# A nanobody against an SMI1/KNR4 family protein

A tryptophan lay near two phenylalanines, a cysteine and two glutamates on the target, an SMI1/KNR4 family protein from Hymenobacteraceae, forming a patch both greasy and acidic. The binder was a nanobody (VHH), numbered sequentially along its chain. All structures and changes in binding were computed, and none was checked by experiment.

Target sequence: MEILERLKNLSQPVPNPPPLPTAMDVKNAEEKLVVKFPPSYVKYQLDYSNLFFGTFEPYQLFEDGSYADLINSVKEARESGLPNHLLPFLEDNGDYFCFDLTSTPPEYEIKFWSHNGTSNEKWVNFLEWVEKCWIDEHV

Starting nanobody: QVQLQESGGGLVQAGGSLRLSCAASGNTIFIKNTGWYRQAPGKEREFVAGIGHRSTNYADSVKGRFTISRDNAKNTVYLQMNSLKPEDTAVYYCAARLLGEADPYWGQGTQVTVSS

Structure prediction before any mutation:
Amino acid sequence: MEILERLKNLSQPVPNPPPLPTAMDVKNAEEKLVVKFPPSYVKYQLDYSNLFFGTFEPYQLFEDGSYADLINSVKEARESGLPNHLLPFLEDNGDYFCFDLTSTPPEYEIKFWSHNGTSNEKWVNFLEWVEKCWIDEHV
Amino acid sequence: QVQLQESGGGLVQAGGSLRLSCAASGNTIFIKNTGWYRQAPGKEREFVAGIGHRSTNYADSVKGRFTISRDNAKNTVYLQMNSLKPEDTAVYYCAARLLGEADPYWGQGTQVTVSS
């Protein structure tokens, strides 16, 4: 039923998993980035963001030197040429998976941005991306 | 906690080709990306090419001549180097970054020498 529960059931143990963020951590990140996160992404962050599966490691909400955090990672992505309308939540080897902030809120479409140019790939929302890109491509 | 072993280096004439291999062992399921770097004498180590889940990335100096690829069944990443130039002469290192770790793991390196 729940795609995020499926992700949890597939997850891999790691030696030092990050803690889960709080609702205040979500609110603080939204204020700093001047954005309202998709509800499905908020659920992922609050309940599932300490899971590791496959080769993807989405950004953490904490500003912790031990893990790539969303706030600093967005800043670095902009310096590398990522357009302002794309909010990255994951880096894959110098390319980014992003919420497209020009698409329909509250869930936004997902885009893959390559430093060699944008692709035509998109996903309807974060949960579709989790199922089709994160889970299905790694099983 | 992975070990990386490069192979495939050697001496080749300008315009020739070599294929480097980076075989990984240990906790390989945690590898999120693998890259090739090179270091010529007296110079800093520089990025050459990288491969992630769906992404490949190349330094401008090698675009169109080098191709990175992966064989997941063998836990091996390859660098196909075509149209080699004397300026490509260096020790080539592979590096792997693991989930939850900031610093990459490095191989011992393999020498590539391109003669004019």

Each variant was built on the running best and compared with it. Mutations always refer to the nanobody.

## CDR2 and its CDR1 neighbours

The first variant was N33L+R54W. N33, in CDR1, grazed target N93. R54, in CDR2, packed on target F97, W123 and C133, formed salt bridges with E121 and E137, and hydrogen-bonded to D92 through its backbone. The pair was predicted to weaken binding, and no reliable pose emerged. Losing the charge was a plausible cause, but the two mutations could not be separated.

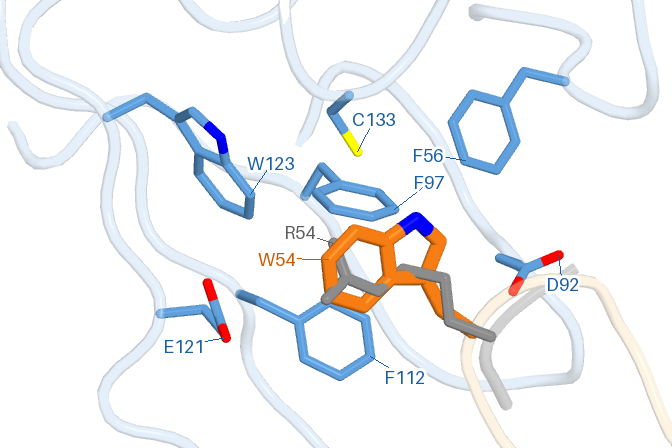
R54W beside target F97, E121 and W123, with the old side chain gray, the new one orange and target residues blue. Only one of the repeated predictions is pictured each time, with dashes for its possible hydrogen bonds; some don't hold up in repeat predictions, and the text doesn't count them.

G52D added a carboxylate where CDR2 lightly touched target D92 and N93. Predicted affinity was lower. The placement was uncertain, though crowding or repulsion from target D92 could have contributed.

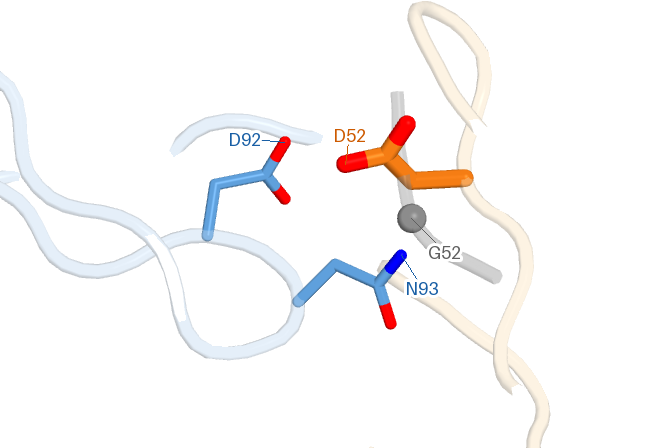
G52D with target D92 and N93.

I51T changed a CDR2 residue that only brushed target N93. It ranked about level and was not kept. Threonine retained that light touch, while binder F30 lost target V14 and binder N57 lost its hydrogen bond to target H115, apparently at little cost.

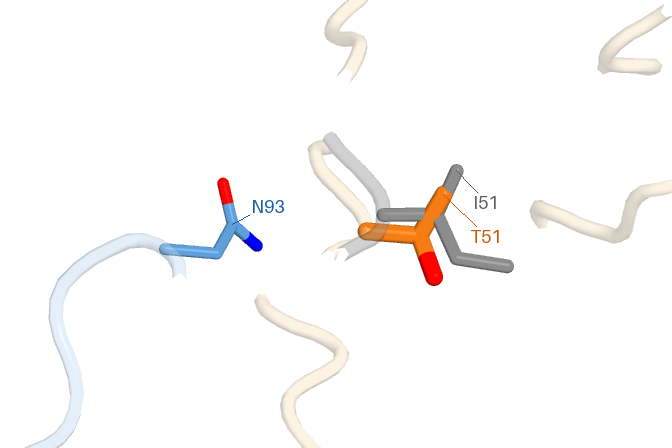
I51T with target N93.

H53F replaced a CDR2 histidine that packed on target F56, E137 and H138, hydrogen-bonded to the last two, and bound D92 through its backbone. The variant underperformed in silico, with no dependable pose. Phenylalanine lacked the ring nitrogens, which probably mattered beside these polar partners.

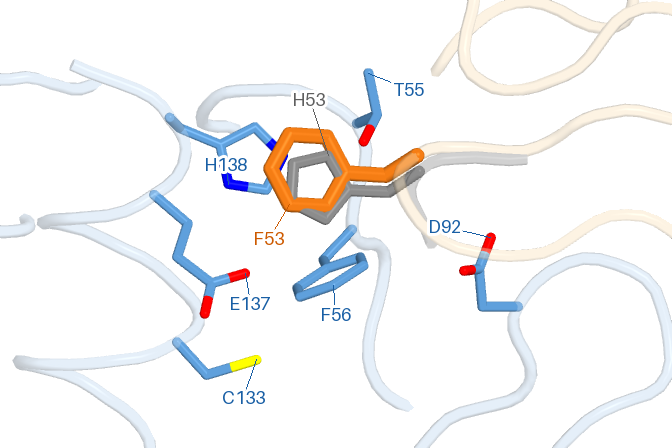
H53F among target F56, D92, E137 and H138.

R54H exchanged the arginine that bridged target E121 and E137 for a shorter, polar ring. Predicted affinity was essentially unchanged, and arginine stayed. Histidine kept the backbone bond to target D92, packed on F97, F112 and E121, and hydrogen-bonded to E121. These contacts may have offset the lost salt bridges, although neighbouring contacts shifted too.

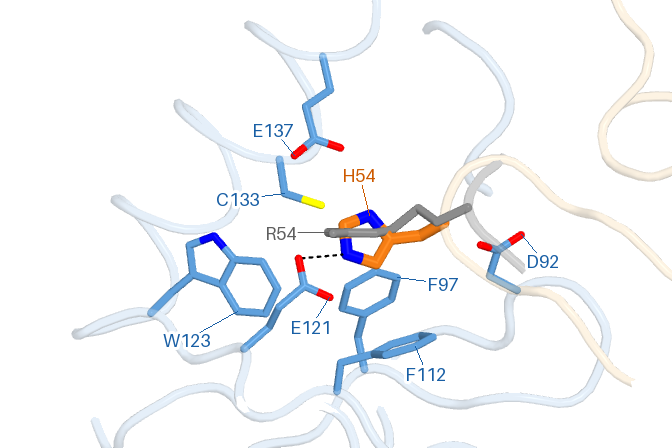
R54H with target F97, F112, E121 and E137.

I31L altered a CDR1 residue in marginal contact with target T55. The ranking held steady, and the mutation was dropped. Leucine stayed equally peripheral, while binder L99 gained target T55 and binder F30 lost target V14, seemingly an even trade.

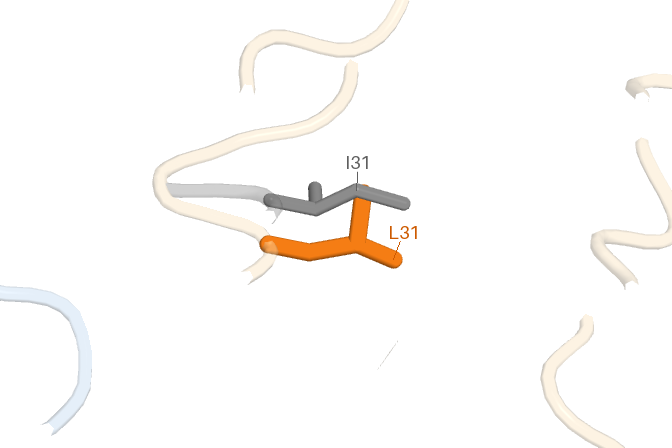
I31L, with no target residue near enough to be drawn.

R54F put a nonpolar ring in place of the arginine lying between the target's aromatics and glutamates. It ranked lower and could not be placed with confidence. Unlike arginine or histidine, phenylalanine offered target E121 no polar partner, a likely liability.

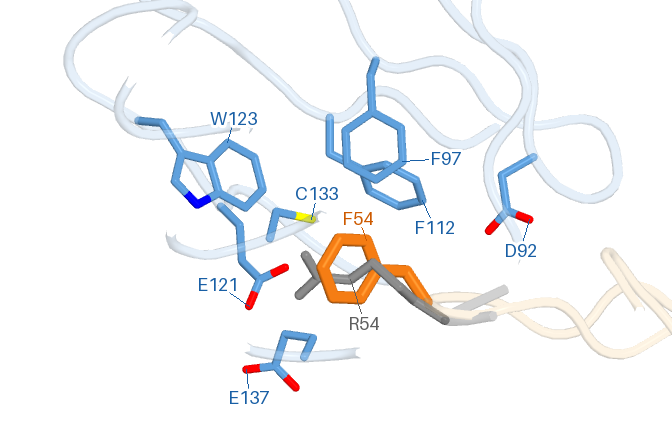
R54F with target F97, E121, W123 and E137.

H53Y+N57H changed two CDR2 hydrogen bonders: H53 had engaged target E137 and H138, and N57 target H115. Binding was predicted to weaken, and the pose was unresolved. Tyrosine may have fitted the histidine's site poorly, as suspected for phenylalanine, but N57H could also have been responsible.

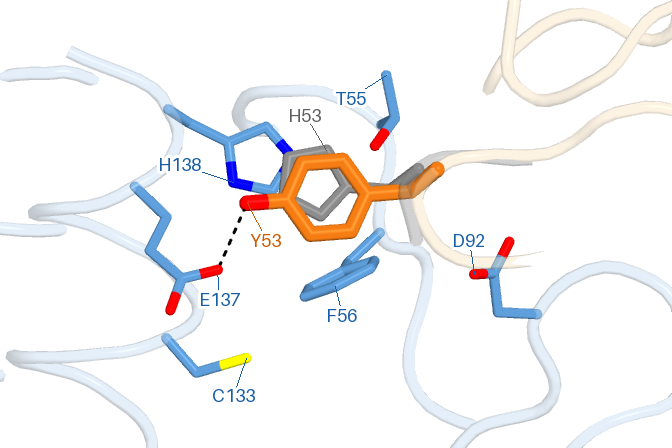
H53Y with target F56, E137 and H138.

G52R placed a long, positive side chain at the glycine skirting target D92 and N93. Predicted affinity fell, with no trustworthy pose. Since both charges had fared poorly, limited room or a need for glycine's flexibility seemed likelier than charge alone.

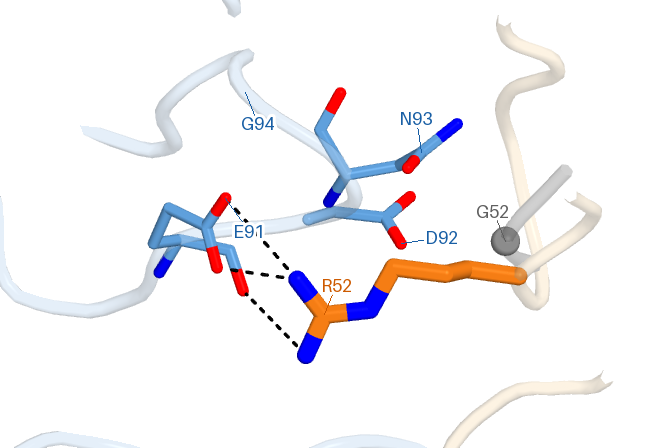
G52R with target E91, D92, N93 and G94.

## CDR1 and CDR3 around target F52

In I29L+L99W, the CDR1 isoleucine had barely reached target Q12 and G54, and the CDR3 leucine had packed on target F52 and E57. The pair outperformed the starting design in silico and became the running best. L29 packed on target Q12 and F52, while W99 kept the leucine's partners and added V14 and P18. Binder F30 also gained target F52, and binder R54 gained target F112, though binder N57 lost its bond to target H115. Fuller burial of nonpolar surface probably helped, but neither mutation was tested alone.

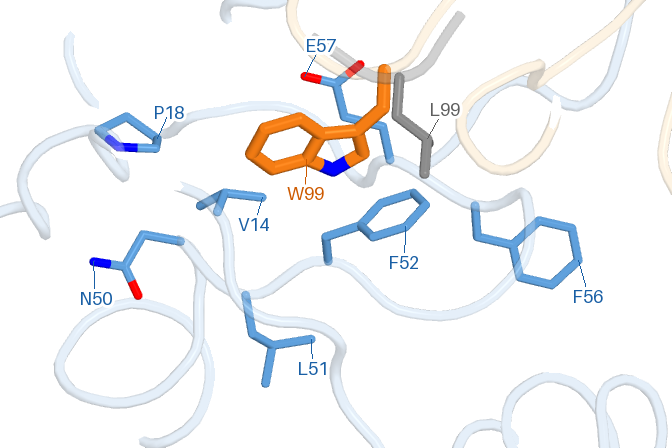
L99W with target V14, P18, F52 and E57.

## CDR2 along target D92 and N93

G50A+I51M changed a glycine whose backbone hydrogen-bonded to target N93 and the isoleucine that skimmed the same residue. It ranked lower. Both contacts survived, but binder W99 lost target P18. The local contacts did not explain the result, and neither mutation could be singled out.

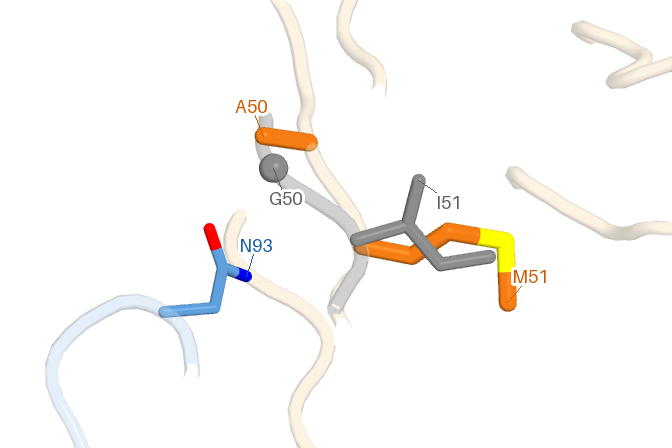
G50A and I51M with target N93.

R54K replaced the arginine, which by then packed on target F97, F112 and W123 and still paired with E121 and E137. The mutation was predicted to strengthen binding and was carried forward. Lysine preserved those contacts and the backbone bond to target D92, and added packing on E121 and C133. Its slimmer tip probably fitted better while still satisfying the acids.

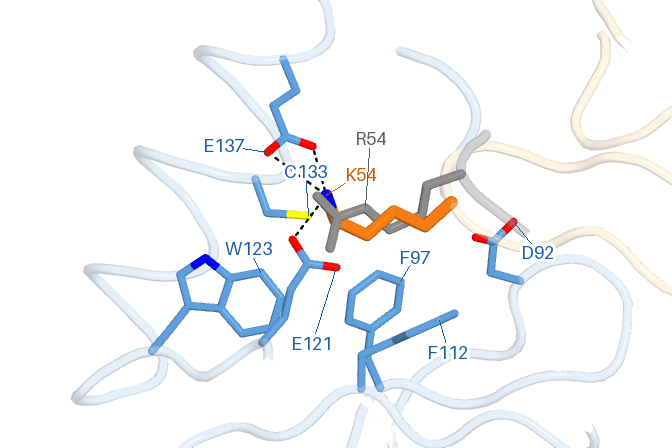
R54K with target F97, F112, E121, W123, C133 and E137.

G52Y introduced a bulky ring at the glycine beside target D92 and N93. Predicted affinity was far lower, and no credible pose was found. Together with aspartate and arginine, this suggested little space for a side chain.

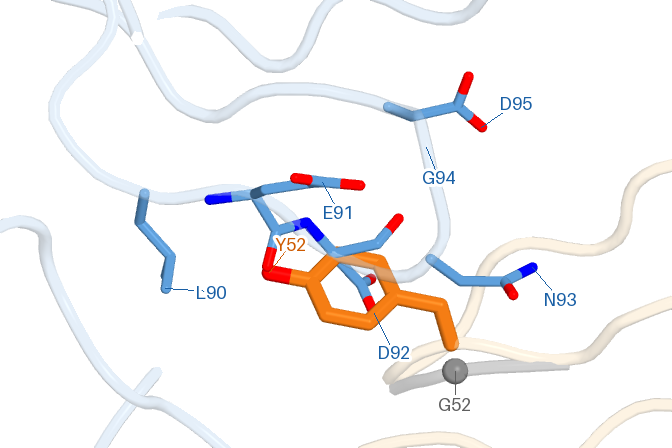
G52Y, laid onto the earlier design's pose, with target D92, N93 and their neighbours.

I51F+S55M altered the isoleucine grazing target N93 and a CDR2 serine that packed against and hydrogen-bonded to target D92, N93 and D95. The variant ranked far lower, without a reliable pose. Methionine could not reproduce the hydroxyl's bonds, though the larger residue at 51 may also have disturbed the loop.

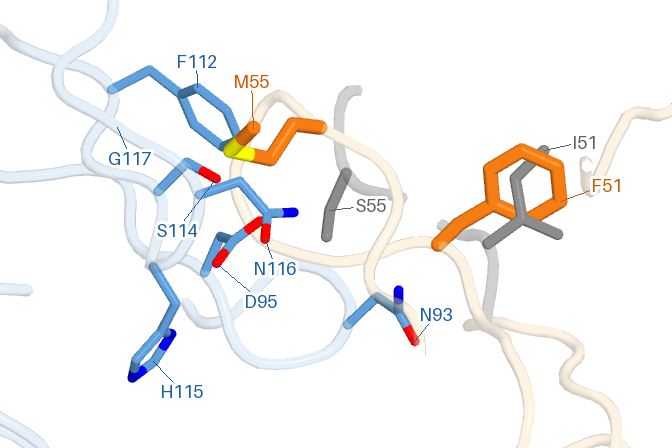
S55M and I51F, laid onto the earlier design's pose, with target N93, D95 and H115.

I51A trimmed that same isoleucine, which had only its faint contact with target N93. It underperformed by a wide margin in silico, and its placement was uncertain. So slight a contact could hardly explain this. Since threonine had been tolerated in an earlier background, a beta-branched residue may have supported CDR2 from within.

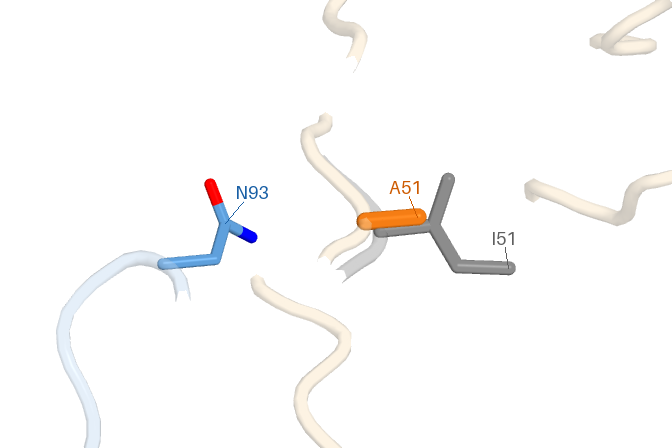
I51A with target N93.

## CDR3 beside target E57

G100I replaced a CDR3 glycine whose backbone hydrogen-bonded to target E57. Binding was predicted to weaken sharply. The bond disappeared, and isoleucine merely brushed target V14. Branching so close to the backbone may have pushed the loop out of position.

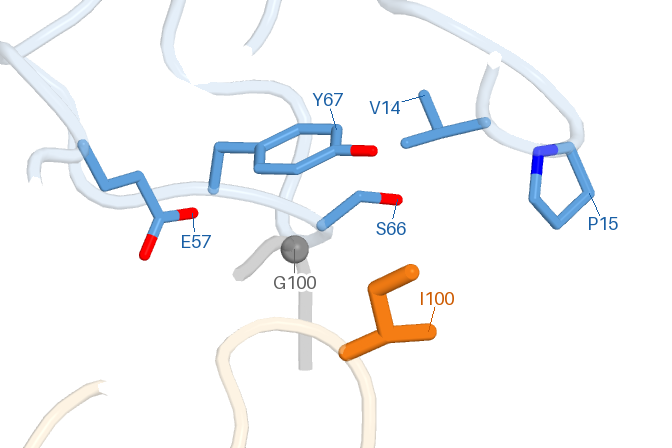
G100I with target V14, E57 and Y67.

G100M put an unbranched side chain on the same glycine, the backbone partner of target E57. Predicted affinity was higher, and this became the running best. Methionine kept the bond, added another from its backbone to target Y67, and packed on P18. Its flexibility probably let it reach nonpolar surface without the disruption seen with isoleucine.

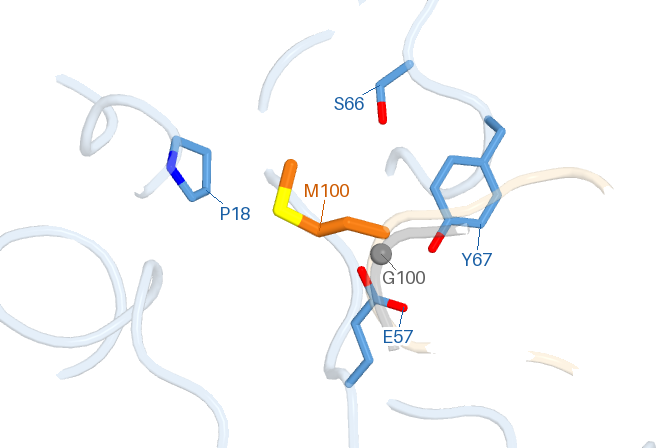
G100M with target P18, E57 and Y67.

## The whole interface

The best design overall carried I29L+R54K+L99W+G100M. It ranked far above the start, with a confidently predicted interface.

Final nanobody: QVQLQESGGGLVQAGGSLRLSCAASGNTLFIKNTGWYRQAPGKEREFVAGIGHKSTNYADSVKGRFTISRDNAKNTVYLQMNSLKPEDTAVYYCAARLWMEADPYWGQGTQVTVSS

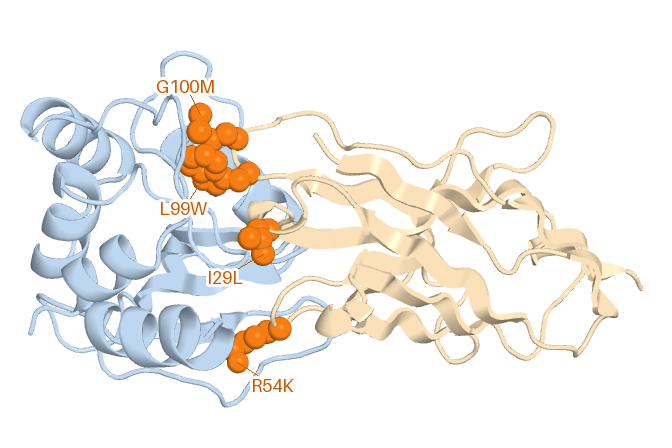
The final complex, with the target pale blue, the binder pale orange and side chains that differ from the start as orange spheres.

In CDR2, the predictions favored a slender positive side chain at binder position 54, lying across target F97, F112 and W123 and reaching E121 and E137. They favored keeping binder H53 against target E137 and H138, and glycine at 52. The small, polar binder S55 sat in a hydrogen-bond network with target D92, N93 and D95, though it was never changed alone.

In CDR3, they favored tryptophan at 99 over target V14, P18 and F52, tested only alongside leucine at 29. At 100 they favored flexible, unbranched methionine, with backbone bonds to target E57 and Y67. From CDR1, binder F30 covered target F52 and binder K32 paired with target E57, both untested.

The predictions argued against charged or bulky side chains at binder position 52, phenylalanine at 53 or 54, alanine at 51 and isoleucine at 100.